Single-residue edits of a minibinder against a methyltransferase type 11 domain-containing protein

Target sequence: MTLQEQFGQIDVYLFDQILRGNISPGMRVVDAGCGGGRNIQYLLREGYQVFGVDVSAEAVAAVRKMASELAPGLSAENFQVARVEAMPFTDEFADVVVCHSVLHFAQDEAQLEAMVRELWRVLRPGGMLFCRLASTIGAVPGMAFEPRGGRRFRMSHGVEWLLVDEALLMELTRTLGGELVDPLKTTVVQRQRCMTTWVLKKKAQQGEERTFVSSGMPALRP

Starting binder sequence: MTQEELRKKLDEMTAEYKAAGLSPEALSAAFLELMKKSKETDTRVFIFQYLWNHEEEEKKANGR

The predicted pose of the binder on its target:
């Protein structure tokens, strides 16, 4: 099986997290804004507990079909039509939440924050949020996107996106109480967009507790 | 190692595998092992993208 046959169209930075062992078989993974499943195909083949949402009924139907073929033991109900800011999962449901090429569709900072907080709610303590989104980080002279006021830009293909900067991502990281897994990494794509990889770890819920106690008390670690 | 040096190494490995008559799957496995041994994200990403682009070029050469 060639690389393309094995991994499909998986984002290379997401695959890198898998290769490094930060995302492992058997984990529960939610793909928020999953589209046609570019980041799901490999996970289905490898026995992950995969879930996904997208606003497009056609995308969800395509992913359900893919899942029925590659992982017939998974319920079609794992993939649902929903907005990222209102996902049908309980608190702390997932080991990993993936949100690739979605957050720049937010209309404003309030919607962006709502989306990000929903991603965080669904993520268990100790889990990992993997995002990749358009930004102004690393922009060079001659980029083919134009400011429209605030954080809104008209992109080379004619739509408007909300583009984050480093300061906003670091502030969101801080207010969530998350920690970067890696430094922010940006790639400039054909001078048309800057794509930033934003990977966060949610602090483990316990293990905090007895580690600082006085002499003679046990320290319990995760 | 610069990306140019890495590209030359990957070109040499690819040529060696082809000359030995090894399958595309054997080349993919070797590159995945090289990625696992690499400590830097940029190196691992470059190797992945190189192999992916190589497979695209092979498909075009075979009339696909």
């Amino acid at each position: 099986m060639t690389l393309q046959e094995q991994f499909g169209q998986i984002d290379v930075y997401l695959f890198d997290q898998i290769l490094r062992g930060n995302i492992s078989p058997g984990m529960r993974v939610v793909d928020a804004g999953c589209g046609g499943g570019r980041n799901i195909q490999y996970l289905l083949r490898e026995g992950y507990q995969v879930f996904g949402v997208d606003v497009s009924a056609e995308a969800v139907a395509a992913v359900r079909k893919m899942a029925s073929e590659l992982a017939p033991g998974l319920s079609a109900e794992n993939f649902q039509v929903a907005r990222v800011e209102a996902m049908p999962f309980t608190d702390e449901f997932a080991d990993v939440v993936v949100c690739h090429s979605v957050l720049h569709f937010a209309q404003d900072e309030a919607q962006l924050e709502a989306m990000v907080r929903e991603l965080w709610r669904v993520l268990r303590p100790g889990g990992m949020l993997f995002c990749r989104l358009a930004s102004t980080i690393g922009a060079v002279p001659g980029m083919a996107f134009e400011p429209r006021g605030g954080r809104r830009f008209r992109m080379s293909h004619g739509v408007e996106w909300l583009l984050v900067d480093e300061a906003l991502l670091m502030e969101l990281t801080r207010t969530l109480g998350g920690e970067l897994v890696d430094p922010l990494k940006t790639t400039v794509v054909q001078r048309q967009r800057c794509m930033t990889t934003w990977v966060l770890k949610k602090k483990a819920q316990q293990g905090e507790e007895r580690t600082f106690v006085s002499s003679g008390m046990p320290a319990l670690r995760p | 190692m610069t990306q140019e040096e890495l590209r030359k190494k990957l070109d040499e490995m690819t040529a060696e595998y082809k000359a030995a008559g090894l399958s595309p799957e054997a080349l993919s496995a070797a590159f995945l092992e090289l990625m696992k041994k690499s400590k830097e994200t940029d190196t691992r990403v470059f190797i992945f993208q190189y192999l992916w682009n190589h497979e695209e070029e092979e498909k075009k050469a075979n009339g696909r």

The site lies mostly at the target's N-terminus. Helical residues L3, F7, V12, Y13, F15 and L19 offer hydrophobic surface, alongside polar Q4, E5, D16 and R20. Loops contribute M1, T2 and G8 to I10, and a strand supplies K185. The 64-residue binder meets this site with its second and third helices.

All structures here are predicted, and every binding outcome is computed from their interfaces rather than measured. Each mutant carries one binder edit and is compared with the reference, the best design so far, which is initially the starting sequence.

R44A truncates a helix 3 arginine that forms a salt bridge with target D16 and rests against the like-charged target R20. Predicted binding is greatly reduced. The mutant cannot be placed reliably on the target, which suggests that the salt bridge helps anchor the binder and outweighs any repulsion from R20.

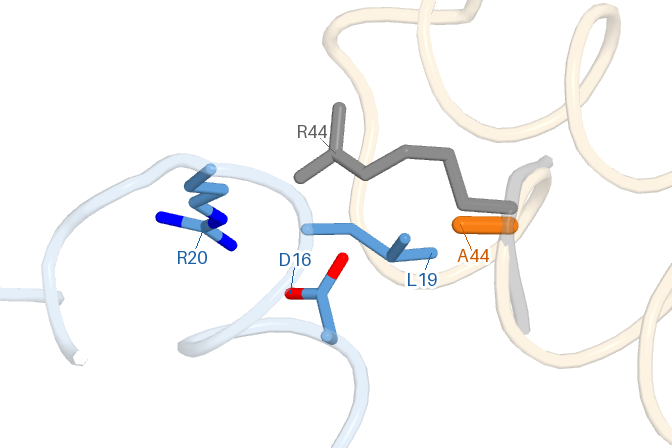
R44A near target D16, L19 and R20, with the old side chain in gray, the new one in orange and target residues in blue. These views use one predicted model apiece and draw its polar contacts as dashes; some don't hold up in repeat predictions, and the text doesn't count them.

E55K reverses the charge of a helix 3 glutamate that contacts target T2, L3 and Q4 and hydrogen-bonds to the backbone of L3 and Q4. The modelled interface deteriorates. Lysine only grazes these residues, and binder E56 loses its hold on target Q4. A carboxylate can accept hydrogen bonds from backbone amides and lysine cannot, which probably accounts for the loss.

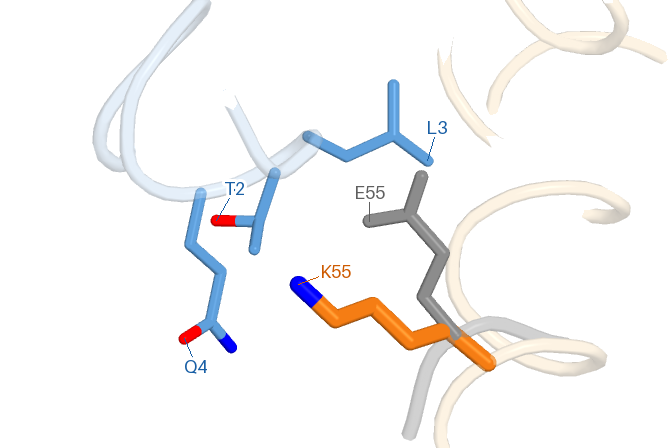
E55K beside target T2, L3 and Q4.

W52R replaces a helix 3 tryptophan that lies against target L3 and Q4, with a backbone hydrogen bond to Q4. The modelled interaction gets stronger, and this mutant becomes the reference. Arginine trades those contacts for a hydrogen bond to the backbone of target I10, while binder F48 gains contact with target F7. A long, flexible donor seems well suited to reaching the carbonyls of the target loop.

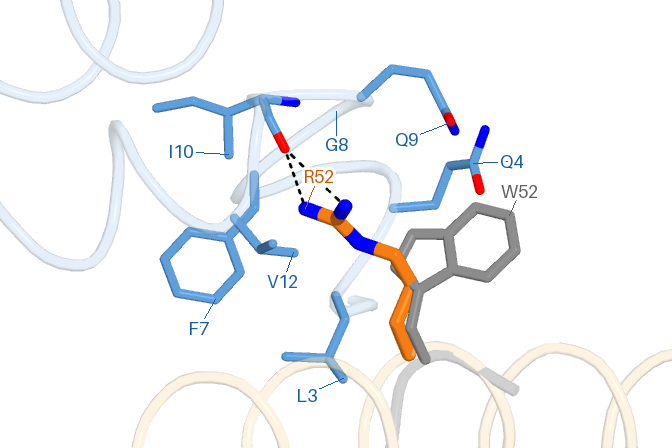
W52R with target L3, Q4, F7 to I10 and V12.

R52E puts an acid in place of that arginine, the partner of the target I10 backbone. Predicted binding is reduced. Glutamate touches target L3 instead, presumably because it has no hydrogen bond to donate to a carbonyl.

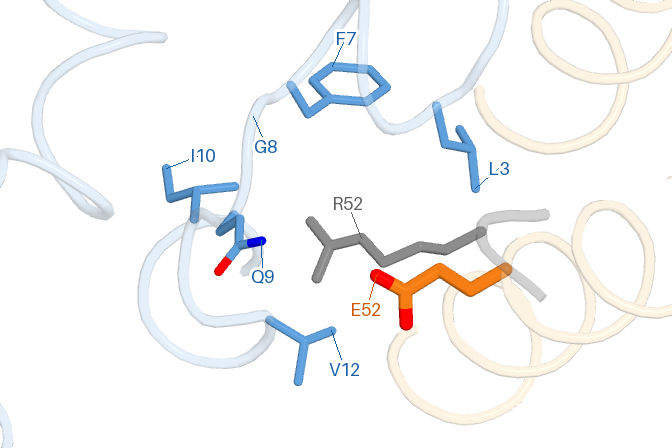
R52E with target L3, F7 to I10 and V12.

L51I swaps a helix 3 leucine touching target L3 for its isomer. The modelled interface is about as good as before, and the reference keeps leucine. Isoleucine still reaches L3. Elsewhere, gains and losses appear to cancel: binder S28 picks up target T2 and the L3 backbone, for instance, while binder L32 leaves target F15.

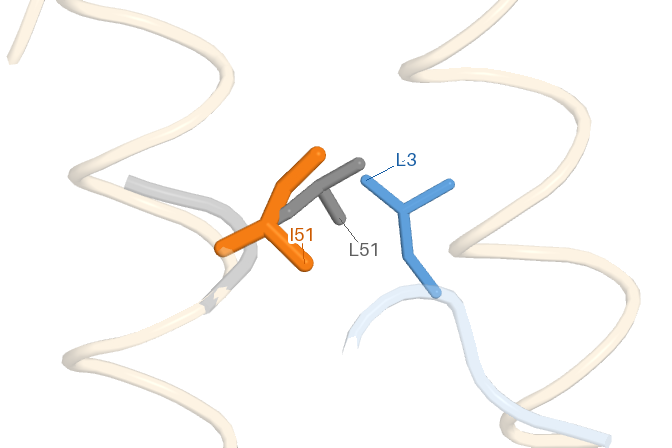
L51I next to target L3.

F48A removes a helix 3 aromatic ring that sits among target F7, I10, V12 and F15. Predicted binding is essentially unchanged, and the edit is not kept. Alanine retains only V12, but binder E25 and S28 gain contacts at the target's N-terminus. A small repositioning may compensate for the missing ring.

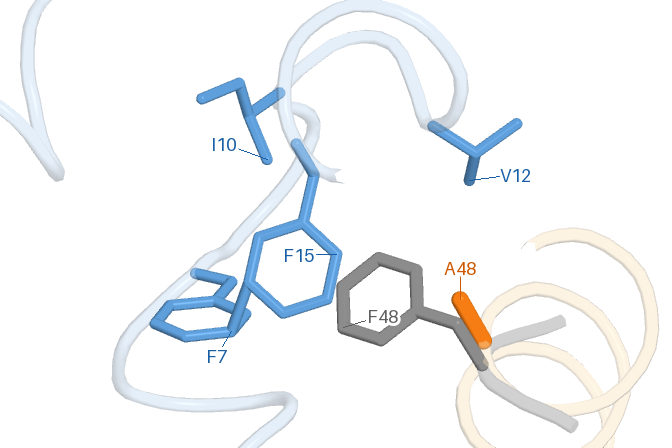
F48A among target F7, I10, V12 and F15.

V45A shortens a helix 3 valine in contact with target V12 and Y13. The modelled interaction gets weaker. Alanine still meets Y13 but falls short of V12, so the likely cost is lost hydrophobic packing, with no gain elsewhere to offset it.

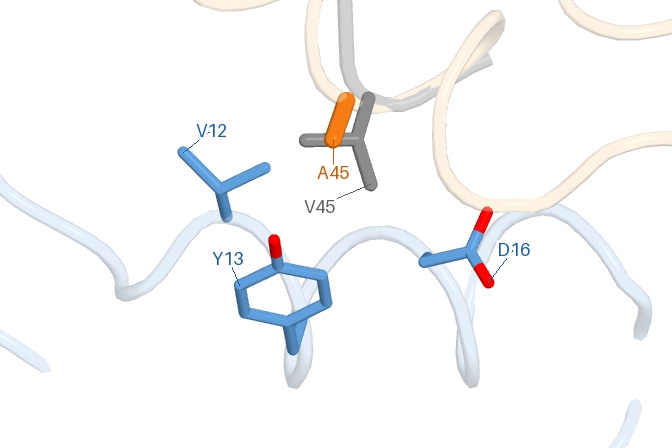
V45A facing target V12, Y13 and D16.

R52F exchanges the arginine bonded to the target I10 backbone for an aromatic residue. The modelled interface deteriorates, so arginine stays. Phenylalanine leans on target L3 and F7, and binder E55 loses its hydrogen bond to the target Q4 backbone. As with tryptophan, hydrophobic contact from this position seems worth less than a polar link to the loop.

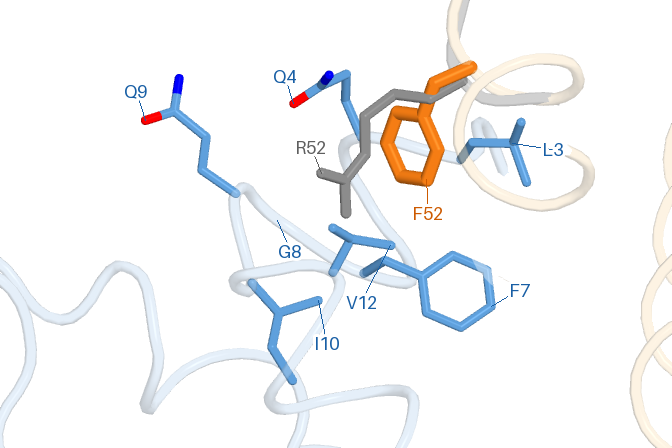
R52F with target L3, Q4, F7 to I10 and V12.

E57K reverses the charge of a helix 3 residue with no lasting target contact. Predicted binding is improved, and the edit joins W52R in the reference. Lysine makes no steady contact either, although binder E25 now touches target M1 and binder F48 touches target L3. The effect may be indirect, and the contacts do not establish its cause.

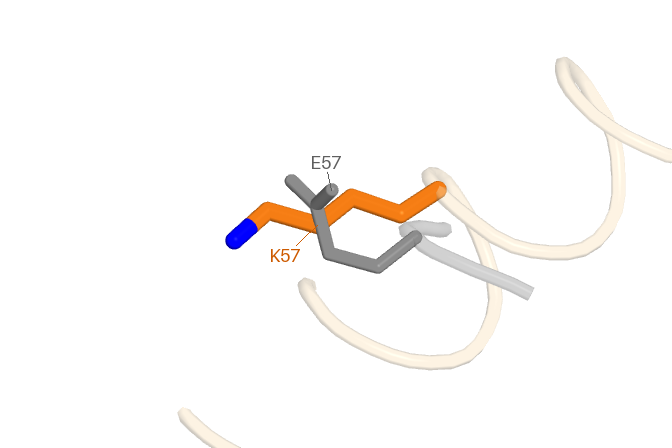
E57K, with no target residue near enough to draw.

L51Q places a polar amide where binder leucine meets target L3. The modelled interface improves, and this edit is also carried forward. Glutamine preserves the L3 contact, and binder F48 gains contact with target I10. Since leucine, isoleucine and glutamine all reach L3, the benefit may come from better seating of the nearby ring or from polarity at a partly exposed position.

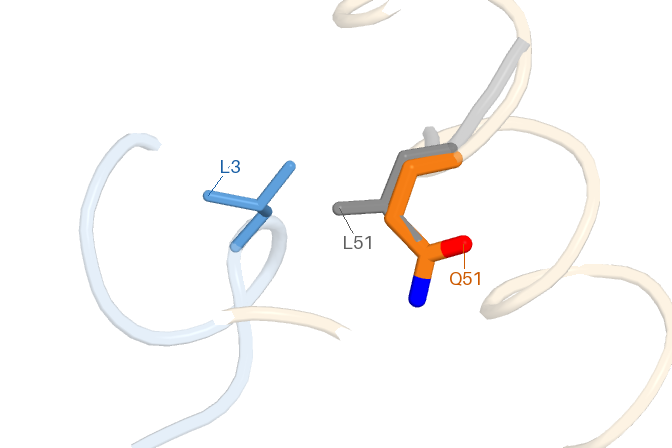
L51Q next to target L3.

D42Y substitutes tyrosine for the helix 3 aspartate that forms a salt bridge with target K185. The modelled interaction gets much weaker. No dependable binding arrangement emerges for this mutant. Loss of the charge pair is a plausible cause, though the bulk of the ring may also contribute.

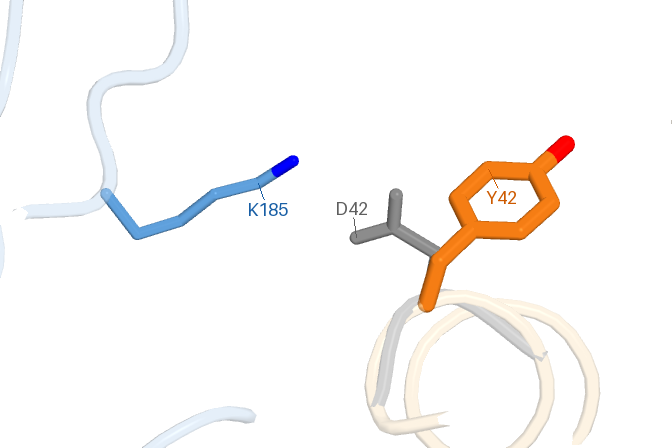
D42Y laid onto the reference pose, near target K185.

D11E lengthens an acidic side chain in binder helix 1 that has no persistent contact with the target. Predicted binding stays about level, and aspartate is retained. Glutamate likewise finds no partner, as expected for a conservative edit away from the interface.

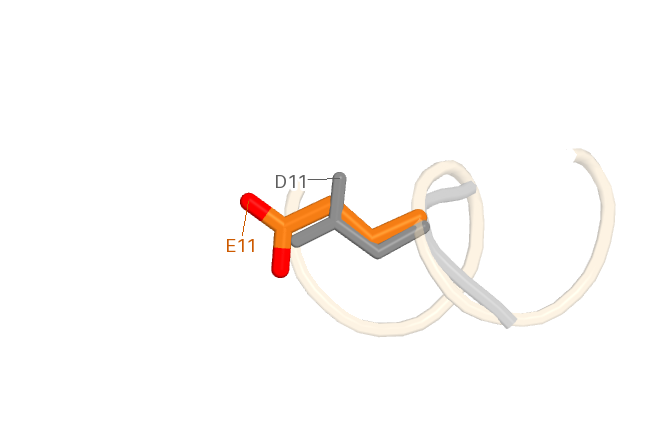
D11E, with no target residue close enough to show.

K36R changes a helix 2 lysine that lies against target L19. The modelled interaction is about equally strong, leaving the reference as it is. Arginine touches the same leucine, probably because either residue offers a similar aliphatic stem.

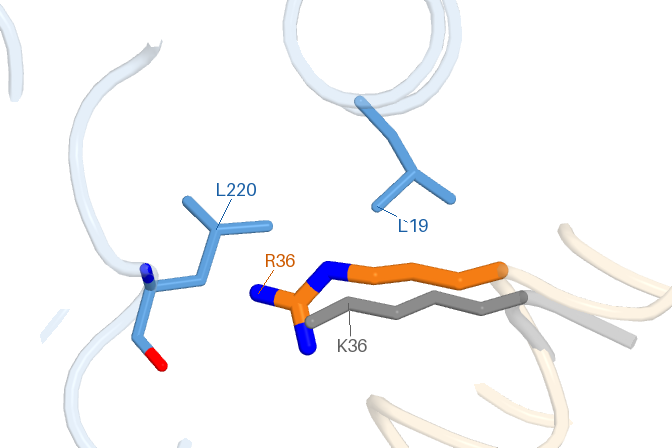
K36R near target L19 and L220.

F48E introduces an acid in place of the binder ring that now contacts target L3, F7, I10, V12 and F15. The modelled interface deteriorates sharply. The binder's position on the target becomes uncertain. Because alanine is tolerated here, the likely problem is burial of a charge in a hydrophobic patch, more than removal of the ring.

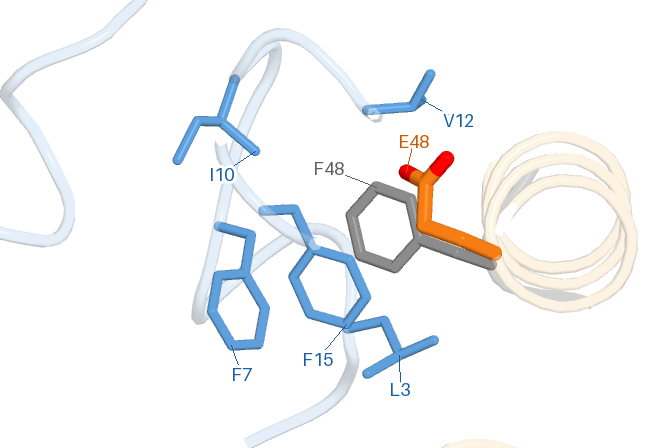
F48E laid onto the reference pose, among target L3, F7, I10, V12 and F15.

S28F enlarges a helix 2 serine that touches target T2 and hydrogen-bonds to the target L3 backbone. Predicted binding is reduced. Phenylalanine reaches target L3 and F7, but binder E25 shifts from target T2 toward the M1 backbone, and binder T41 loses a hydrogen bond to target D16. The bulky ring may push the binder out of register.

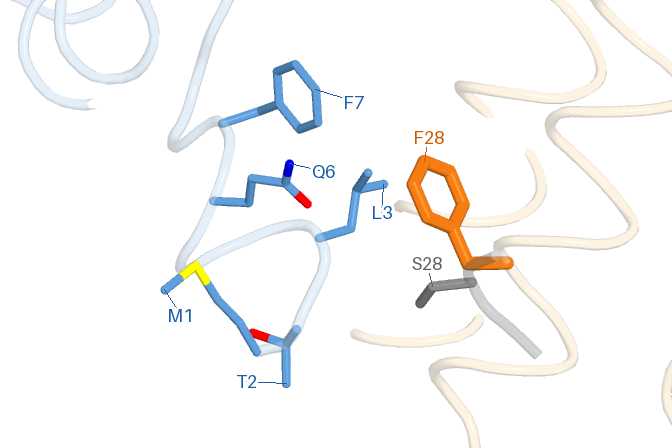
S28F with target M1, T2, L3, Q6 and F7.

F48I puts a branched aliphatic residue where the binder ring meets target L3, F7, I10, V12 and F15. The modelled interaction becomes far weaker. Isoleucine contacts target V12, F15 and L19, while binder M35 loses F15 and binder K36 and R44 lose L19. Smaller size alone cannot be the reason, given the alanine result. The beta-branched shape may instead disturb the neighbouring packing.

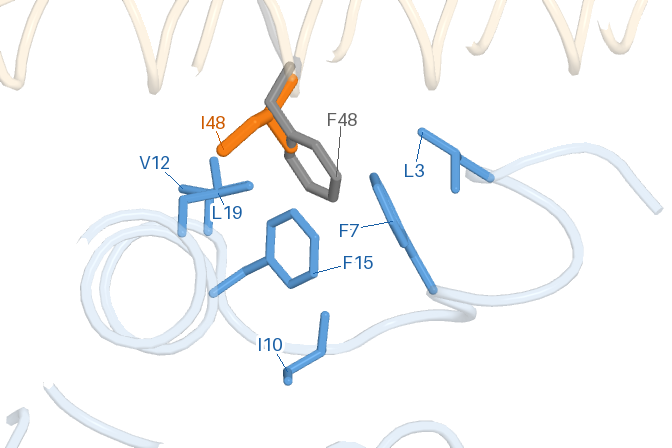
F48I among target L3, F7, I10, V12, F15 and L19.

S28A removes the hydroxyl from the binder serine that contacts target T2 and bonds to the L3 backbone. There is little change in predicted binding, and serine remains. Alanine fits against target T2 and L3 without the hydrogen bond. Taken with S28F, this suggests that small size matters more here than the hydroxyl.

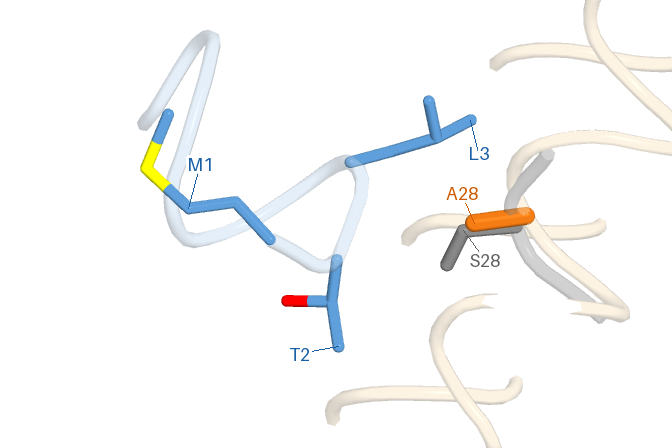
S28A beside target M1, T2 and L3.

N53Q extends a helix 3 amide that makes no stable contact with the target. The modelled interface improves, making this mutant the reference. Glutamine also has no steady partner, but its neighbours rearrange. Binder F48 gains contact and a backbone hydrogen bond with target Q4, binder Q51 moves from target L3 to Q4, and binder E55 releases the L3 backbone. Closer engagement of Q4 may be the benefit, though how the edit produces it is unclear.

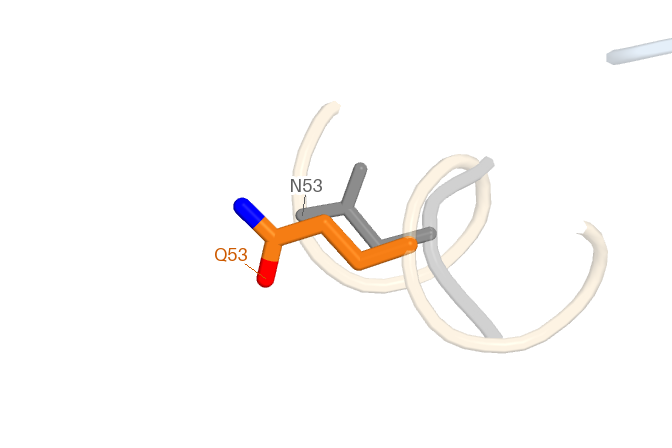
N53Q, with no target residue within drawing range.

The best design overall combines L51Q, W52R, N53Q and E57K. Its interface is predicted with confidence, and its predicted binding is greatly improved over the start.

Final binder sequence: MTQEELRKKLDEMTAEYKAAGLSPEALSAAFLELMKKSKETDTRVFIFQYQRQHEEKEKKANGR

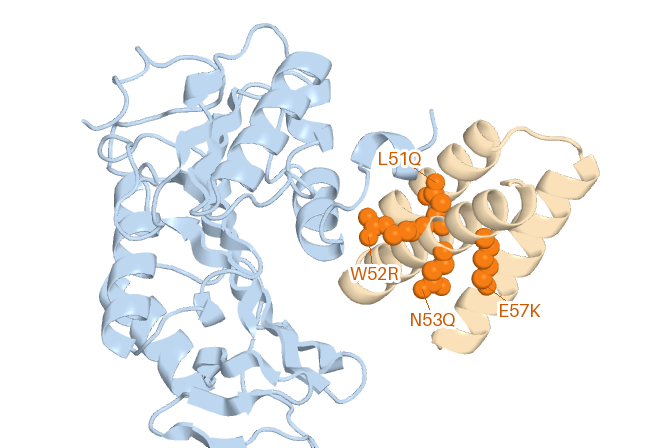
The final complex, with the target in pale blue, the binder in pale orange and side chains that differ from the start as orange spheres.

Against this target, the predictions favor a binder whose third helix presents a hydrophobic centre between polar anchors. At one end, they favor acidic D42 opposite target K185 and basic R44 opposite target D16. In the centre, binder position 45 needs enough hydrophobic bulk to reach target V12 as well as Y13, and F48 spreads over target L3, I10, V12 and F15, although alanine is tolerated there. At the other end, a long hydrogen-bond donor is preferred at binder position 52, where arginine in the final model bonds to target Q4 and the backbone of G8 and I10. An acceptor, binder E55, suits the region around target T2.

On helix 2, the predictions favor a small residue at position 28, while M35 covers target L3, F15 and L19 but is untested by any edit. Glutamine at binder positions 51 and 53 and lysine at 57 also help, apparently indirectly. The changes to avoid are removing either salt bridge, placing glutamate or isoleucine at 48, shrinking 45, adding bulk at 28, reversing the charge at 55, and using an acidic or aromatic residue at 52.